Engineer: The target is a STAS/SEC14 domain-containing protein from Nonlabens.

Target sequence: MKELRYYDLGYSEVFIFENYLINQIKEGEIVTVDHAQVLKAMINKHFSNRKMIYIGNRVHSYSVNPLVYLKVAEIDNLLGIGIVANSEIKQSTANYEKQFSAKPFKIFSNMNEAIVWATEQISLWT

Starting nanobody: QWQLVESGGGLVQAGGSLRLSCTASGFPVSRHLTGWYRQTAGNEREWVAFISHRGFTVYADSVKGRFTISRDNAKNTVYLQMNSLKPEDTAVYYCATSVGRGFAPDSWGQGTPVTVSS

Computed backbone of the complex, before any changes:
Amino acid sequence: MKELRYYDLGYSEVFIFENYLINQIKEGEIVTVDHAQVLKAMINKHFSNRKMIYIGNRVHSYSVNPLVYLKVAEIDNLLGIGIVANSEIKQSTANYEKQFSAKPFKIFSNMNEAIVWATEQISLWT
Amino acid sequence: QWQLVESGGGLVQAGGSLRLSCTASGFPVSRHLTGWYRQTAGNEREWVAFISHRGFTVYADSVKGRFTISRDNAKNTVYLQMNSLKPEDTAVYYCATSVGRGFAPDSWGQGTPVTVSS
Repeated sequence: MKELRYYDLGYSEVFIFENYLINQIKEGEIVTVDHAQVLKAMINKHFSNRKMIYIGNRVHSYSVNPLVYLKVAEIDNLLGIGIVANSEIKQSTANYEKQFSAKPFKIFSNMNEAIVWATEQISLWT
Repeated sequence: QWQLVESGGGLVQAGGSLRLSCTASGFPVSRHLTGWYRQTAGNEREWVAFISHRGFTVYADSVKGRFTISRDNAKNTVYLQMNSLKPEDTAVYYCATSVGRGFAPDSWGQGTPVTVSS
């Protein structure tokens, strides 16, 4: 994709790429099933005929209702979830969340590693 | 009236550096997704680097580690620092912004040509 797509949802910002998106959630948010529904609609709109990876850029502290992962599991073209976290606390929180995901879920200390992983996951399906 | 004016393009040897500037008038860059596209001869415009109103930056794979986008809100200006330039970076560089809360940039400057010689 040579065009850039961007959403400001108020509670997060999303950049859309060819086979992955990067979501950055605002400080202090509580992520609910309603937020997951918006994400599902966005994925259906932009990735309806291809596989994709979700990348969360965890710059800020926020919490996720574990029921969100049940909704996310319903997204057939979502191959996996990558979380970029730059502190031990954020990585530990993401490791706890990992147990609720039916999708492959991997934690990275930097964005480049996450994007390489996303590209590798997509190439396994082409 | 909304305007974007690019400057800083030119001819540079491979391995060299250039700094592009984009000065906006009629709106504050601090409230808009703003950044750069480029167009090589015979090709579609491709995005290069963008900075969101909250300072979230993204880069195309071809420029990561070599290019840096930054913003000076007091000067209403966005910069693209281009280092380790390659002949493949030869293009017309366009400043672009999203006027609304849109999904893609929808306002453009006139472009500044950059030529990287081998």

Analyst: All structures and binding effects here are computed, and it would take experiments to confirm them.

Engineer: The first step pairs F56M and F103L in the binder. What happens?

Analyst: F56 in CDR2 rests against target E13, F15, I22 and Q24. F103 in CDR3 contacts target R5 and Y7 and shares a backbone hydrogen bond with Y6. Predicted affinity is about the same, so the start remains the incumbent. M56 keeps the same neighbors, while L103 only grazes target E3. Neither ring appears essential.

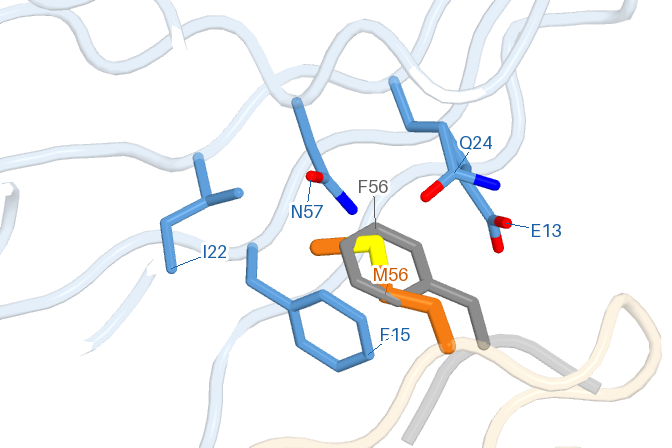
F56M, with the old side chain gray, the new one orange, and target E13, F15, I22 and Q24 blue. Each close-up shows one of several predicted models, with close polar atoms joined by dashes; a bond that most other predictions lack is treated as absent in the text.

Engineer: What about S52Y with F103R?

Analyst: S52 in CDR2 touches target Y6 and hydrogen-bonds to E13, while F103 lies along target R5 and Y7. The pair is predicted to weaken binding sharply, and no reliable placement emerges. Tyrosine may be too bulky for the serine's space, though either mutation could be responsible.

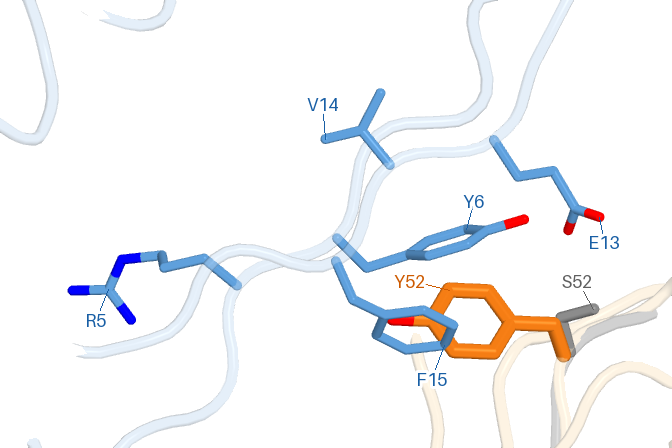
S52Y overlaid on the earlier pose, near target Y6, E13 and F15.

Engineer: And S52R with H53Q?

Analyst: Next to S52 and its bond to target E13, binder H53 touches and hydrogen-bonds to target D8. Predicted affinity is far lower, with the binding geometry uncertain. Arginine suits these acids in charge, so its size, or the loss of histidine, may be the difficulty.

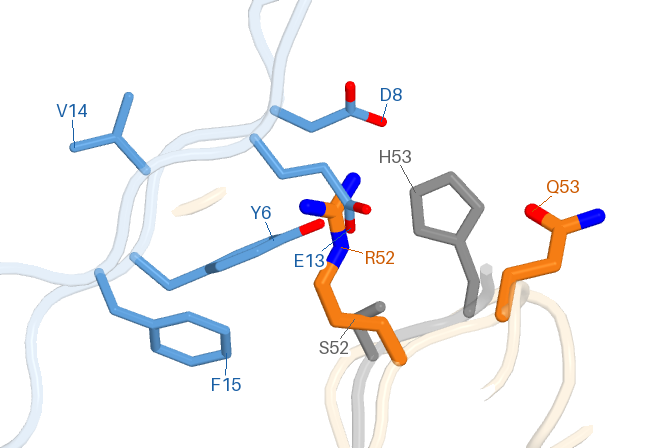
S52R and H53Q overlaid on the earlier pose, near target Y6, D8 and E13.

Engineer: Suppose S52R comes with V58Y instead?

Analyst: S52 sits by target Y6 and E13, and V58, also in CDR2, meets a hydrophobic patch of target L4, F15 and F17. This too is predicted to weaken binding greatly. There is no trustworthy pose to inspect, but both side chains grow, so crowding is plausible.

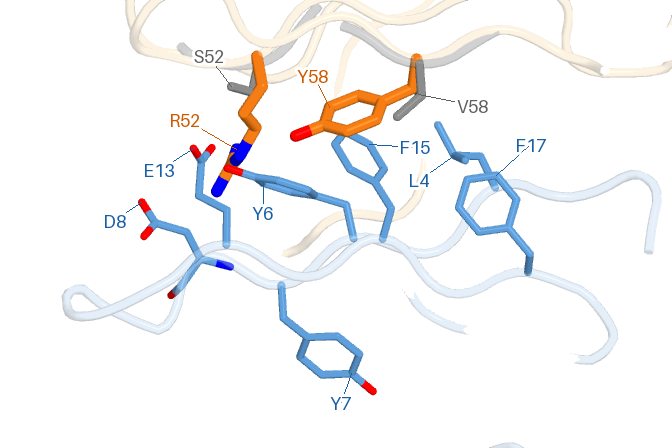
V58Y and S52R on the earlier pose, with target L4, Y6, E13, F15 and F17.

Engineer: How do S52F and F56L fare?

Analyst: They replace the hydroxyl bonded to target E13 and the ring against target F15 and I22. Predicted affinity is much lower, and the complex cannot be modelled confidently. A larger residue at 52 is common to these losses, which suggests a tight space, although it never changes alone.

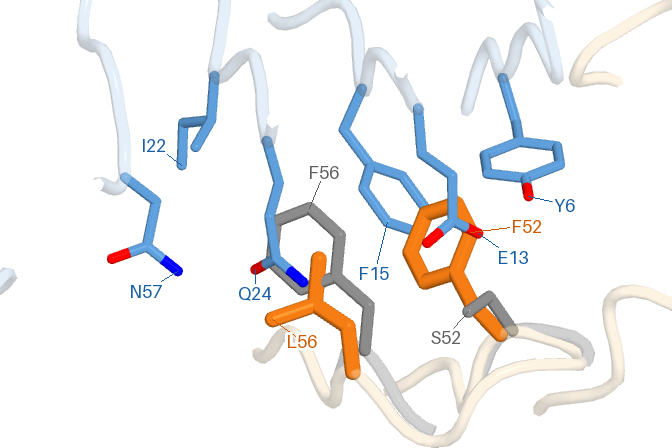
F56L and S52F on the earlier pose, with target Y6, E13, F15 and I22.

Engineer: What do L33N and F56R do?

Analyst: L33 in CDR1 leans on target Y6 and F15, and F56 also covers that F15. Together the mutations are predicted to weaken binding severely, leaving no dependable pose. Polar and charged groups probably make poor substitutes on this largely nonpolar surface.

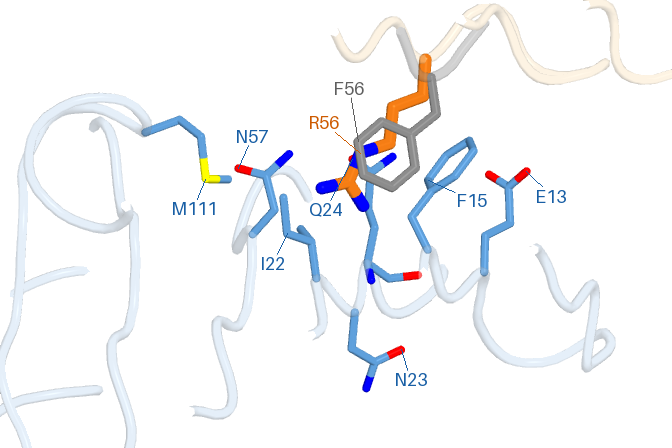
F56R on the earlier pose, among target E13, F15, I22 and Q24.

Engineer: And R54L alone?

Analyst: R54 in CDR2 forms a salt bridge with target D8, hydrogen-bonds to the G10 backbone and touches E13. The mutation is predicted to strengthen binding, and this variant becomes the incumbent. L54 lies against target E13 and K26, while framework W47 gains contact with target E3 and a hydrogen bond to the M1 backbone. Removing a positive charge near target K26 may help, and an exposed salt bridge is often worth little because water competes for both partners.

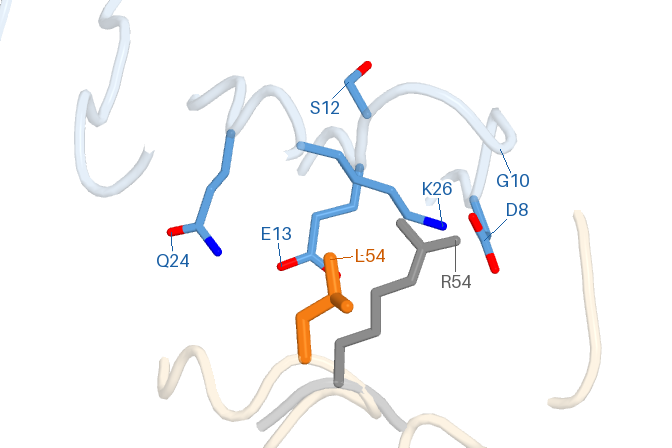
R54L beside target D8, G10, E13 and K26.

Engineer: From there, what about L54K with V58Y?

Analyst: L54 has those contacts with target E13 and K26, and V58 still meets target L4, F15 and F17. Predicted affinity is far lower than the incumbent's, with no convincing placement. Lysine might repel target K26, or tyrosine might crowd the patch.

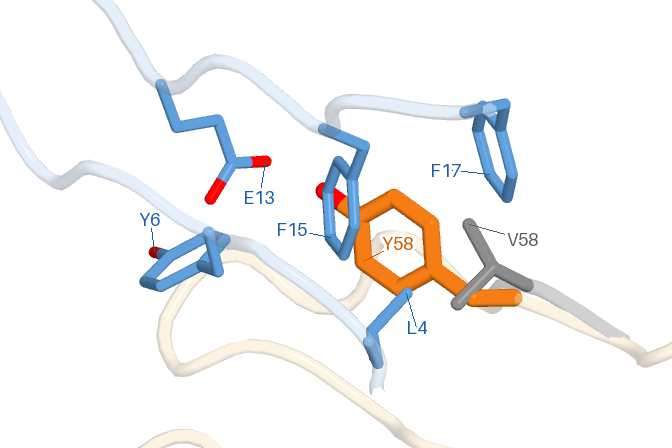
V58Y on the earlier pose, facing target L4, F15 and F17.

Engineer: How about S52W with F103Q?

Analyst: S52 retains target Y6 and E13 as partners, and in this incumbent F103 contacts target E3 and R5. The step is predicted to weaken binding drastically, and the pose is unresolved. That fits the idea that 52 has little room, without telling us what glutamine does at 103.

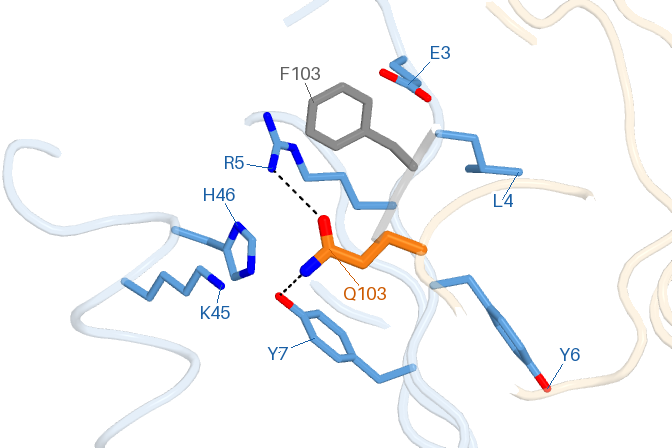
F103Q with target E3, R5, Y6 and Y7.

Engineer: What does F56W do by itself?

Analyst: F56 now sits among target F15, I22, Q24 and M111. Predicted affinity is lower, so phenylalanine stays. W56 adds target E13 and N23 but leaves M111. Elsewhere, binder V58 loses target F17, and F103 reaches target H46. The larger ring seems to shift the fit without improving it.

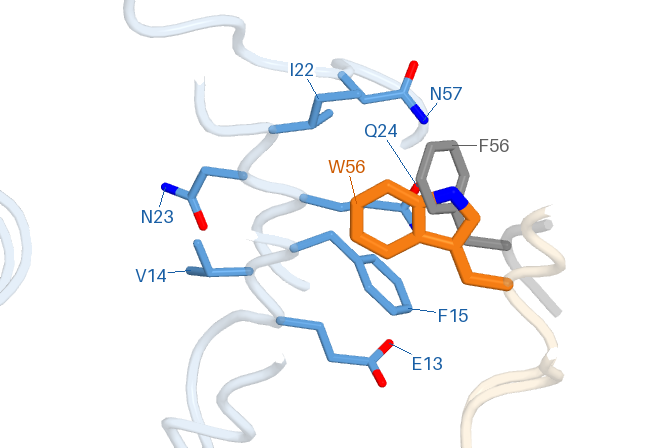
F56W among target E13, F15, I22, N23 and Q24.

Engineer: What about R101L and D106F, both in CDR3?

Analyst: R101 only brushes target D8, and D106 has no consistent partner on the target. Predicted affinity is higher, so both mutations carry forward. L101 settles against target D8 and F106 skims target L4, although V58 loses target F17. Closer packing at 101 or removal of the charge at 106 could help, but these modest contacts do not settle which.

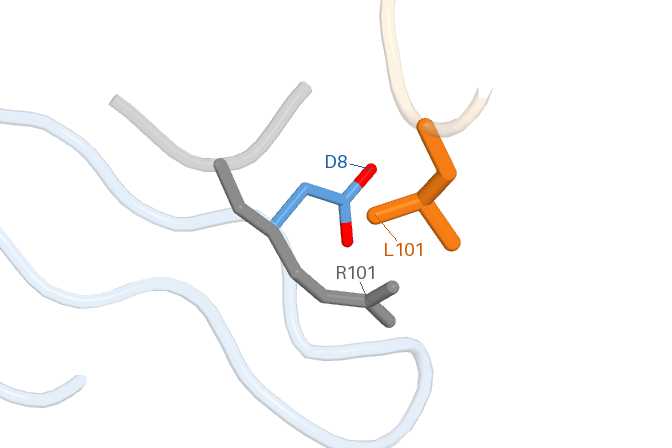
R101L beside target D8, with the old binder laid onto the new pose.

Engineer: And H53R together with L101R, which restores that arginine?

Analyst: H53 currently hydrogen-bonds to target Y6 and D8, and L101 touches the same D8. The combination is predicted to strengthen binding and becomes the incumbent. Both arginines form salt bridges with target D8. R53 also hydrogen-bonds to the target's G10 backbone and, through its own backbone, to E13. The backbone of binder L54 gains bonds to target E13 and Q24, S52 picks up target F15, and F56 loses target Q24. Positive charge probably suits this acidic area when well placed, though neither mutation can take sole credit.

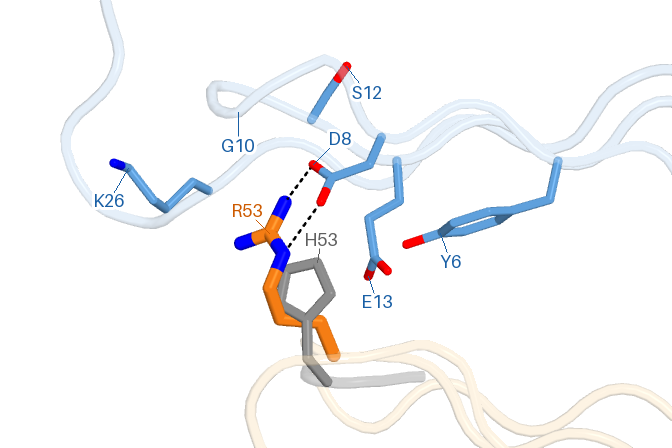
H53R with target Y6, D8, G10 and E13.

Engineer: What happens with just L33F?

Analyst: L33 still contacts target Y6 and F15. With phenylalanine, predicted affinity is far lower, and the binder has no well-defined placement. Since the residue remains hydrophobic, size or shape is the likely problem.

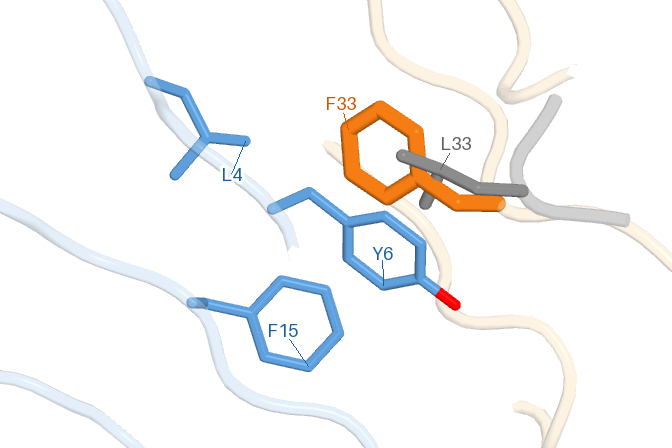
L33F near target L4, Y6 and F15.

Engineer: How does R53E with V58Y compare?

Analyst: R53 engages target D8, G10 and E13, while V58 touches target L4 and F15. This step is predicted to weaken binding. E53 finds a salt bridge with target K26 but sits close to the like charges of D8 and E13. Y58 keeps target F15, trades L4 for I22 and hydrogen-bonds to Q24. Among other shifts, framework Y37 loses its hydrogen bond to target E3. Repulsion is a reasonable explanation, but the tyrosine may contribute.

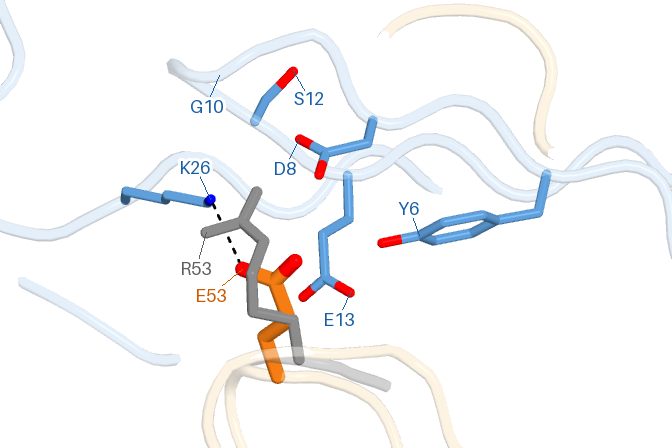
R53E near target D8, E13 and K26.

Engineer: And V58K on its own?

Analyst: That replaces the valine against target L4 and F15, and predicted affinity is lower. K58 lies along target F17 and I22 instead. A few contacts form elsewhere, but binder W47 loses target E3 and L4, and Y37 loses its bond to target E3. A compact nonpolar residue probably seats this patch better than lysine or tyrosine.

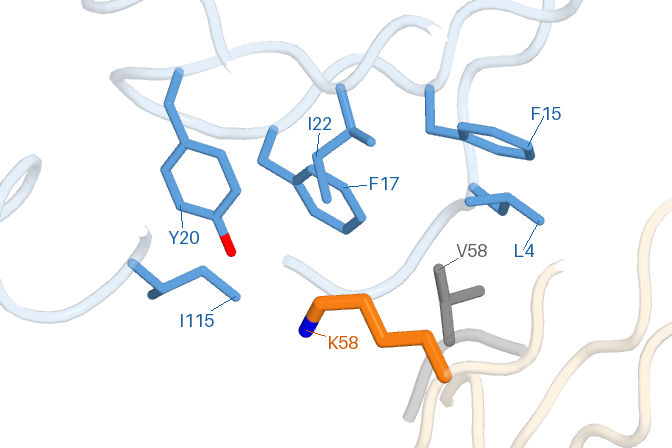
V58K among target L4, F15, F17 and I22.

Engineer: What about L33Y with F56L?

Analyst: L33 meets target Y6 and F15, and F56 now contacts target F15, I22, N57 and M111. The pair is predicted to weaken binding greatly. Y33 retains only target Y6, and L56 exchanges target M111 for Q24. Binder Y37 and G102 lose hydrogen bonds to the target backbone at L4 and D8, respectively. Given L33F, a ring at 33 is suspect, though F56L may add to the loss.

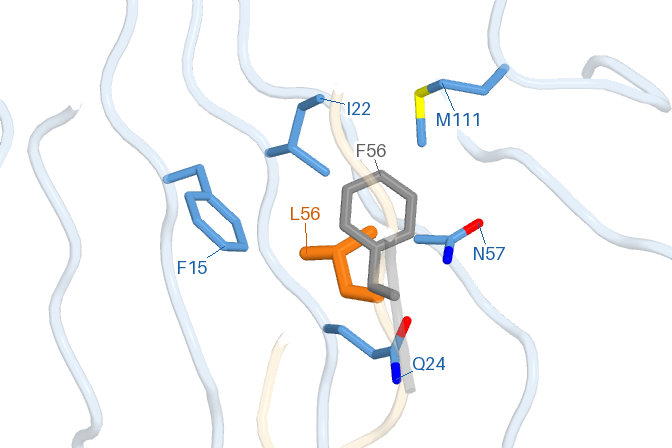
F56L with target F15, I22, Q24, N57 and M111.

Engineer: Which design ranks highest overall?

Analyst: The incumbent carrying H53R, R54L and D106F, with arginine retained at 101. Its predicted affinity is far higher than the start's, and its interface is modelled with confidence.

Its sequence is: QWQLVESGGGLVQAGGSLRLSCTASGFPVSRHLTGWYRQTAGNEREWVAFISRLGFTVYADSVKGRFTISRDNAKNTVYLQMNSLKPEDTAVYYCATSVGRGFAPFSWGQGTPVTVSS

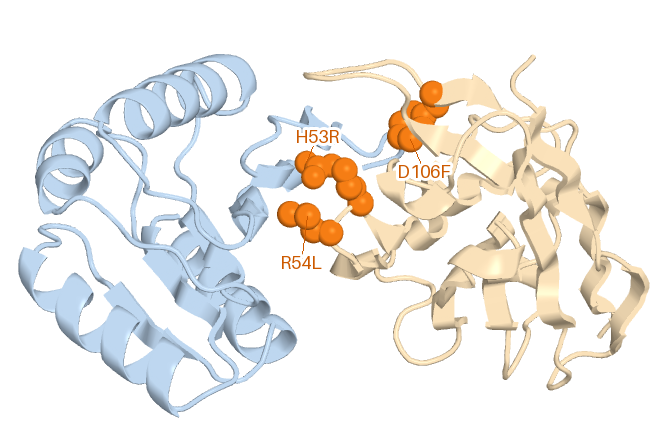
The whole final complex, with the target pale blue, the binder pale orange and the side chains that differ from the start as orange spheres.

Engineer: So what does this target want from a binder?

Analyst: The predictions favor closely sized hydrophobic residues around target F15: leucine at binder 33, valine at 58 and phenylalanine at 56, where methionine also appears tolerated. For target D8 and E13, they favor a small serine at 52 and arginines at 53 and 101, with leucine at 54 beside target K26. Framework Y37, E46 and W47, with CDR2 F50, hold the target's N-terminal residues, though none is varied. In CDR3, G102 bonds to the target backbone and F103 covers target R5 and Y7, while the separate value of F106 is unknown.

The predictions argue against phenylalanine at 33, tryptophan at 56 and lysine at 58. Less directly, the paired mutations discourage bulk at 52, tyrosine at 33 or 58, asparagine at 33, an acid at 53, and positive charge at 54 or 56.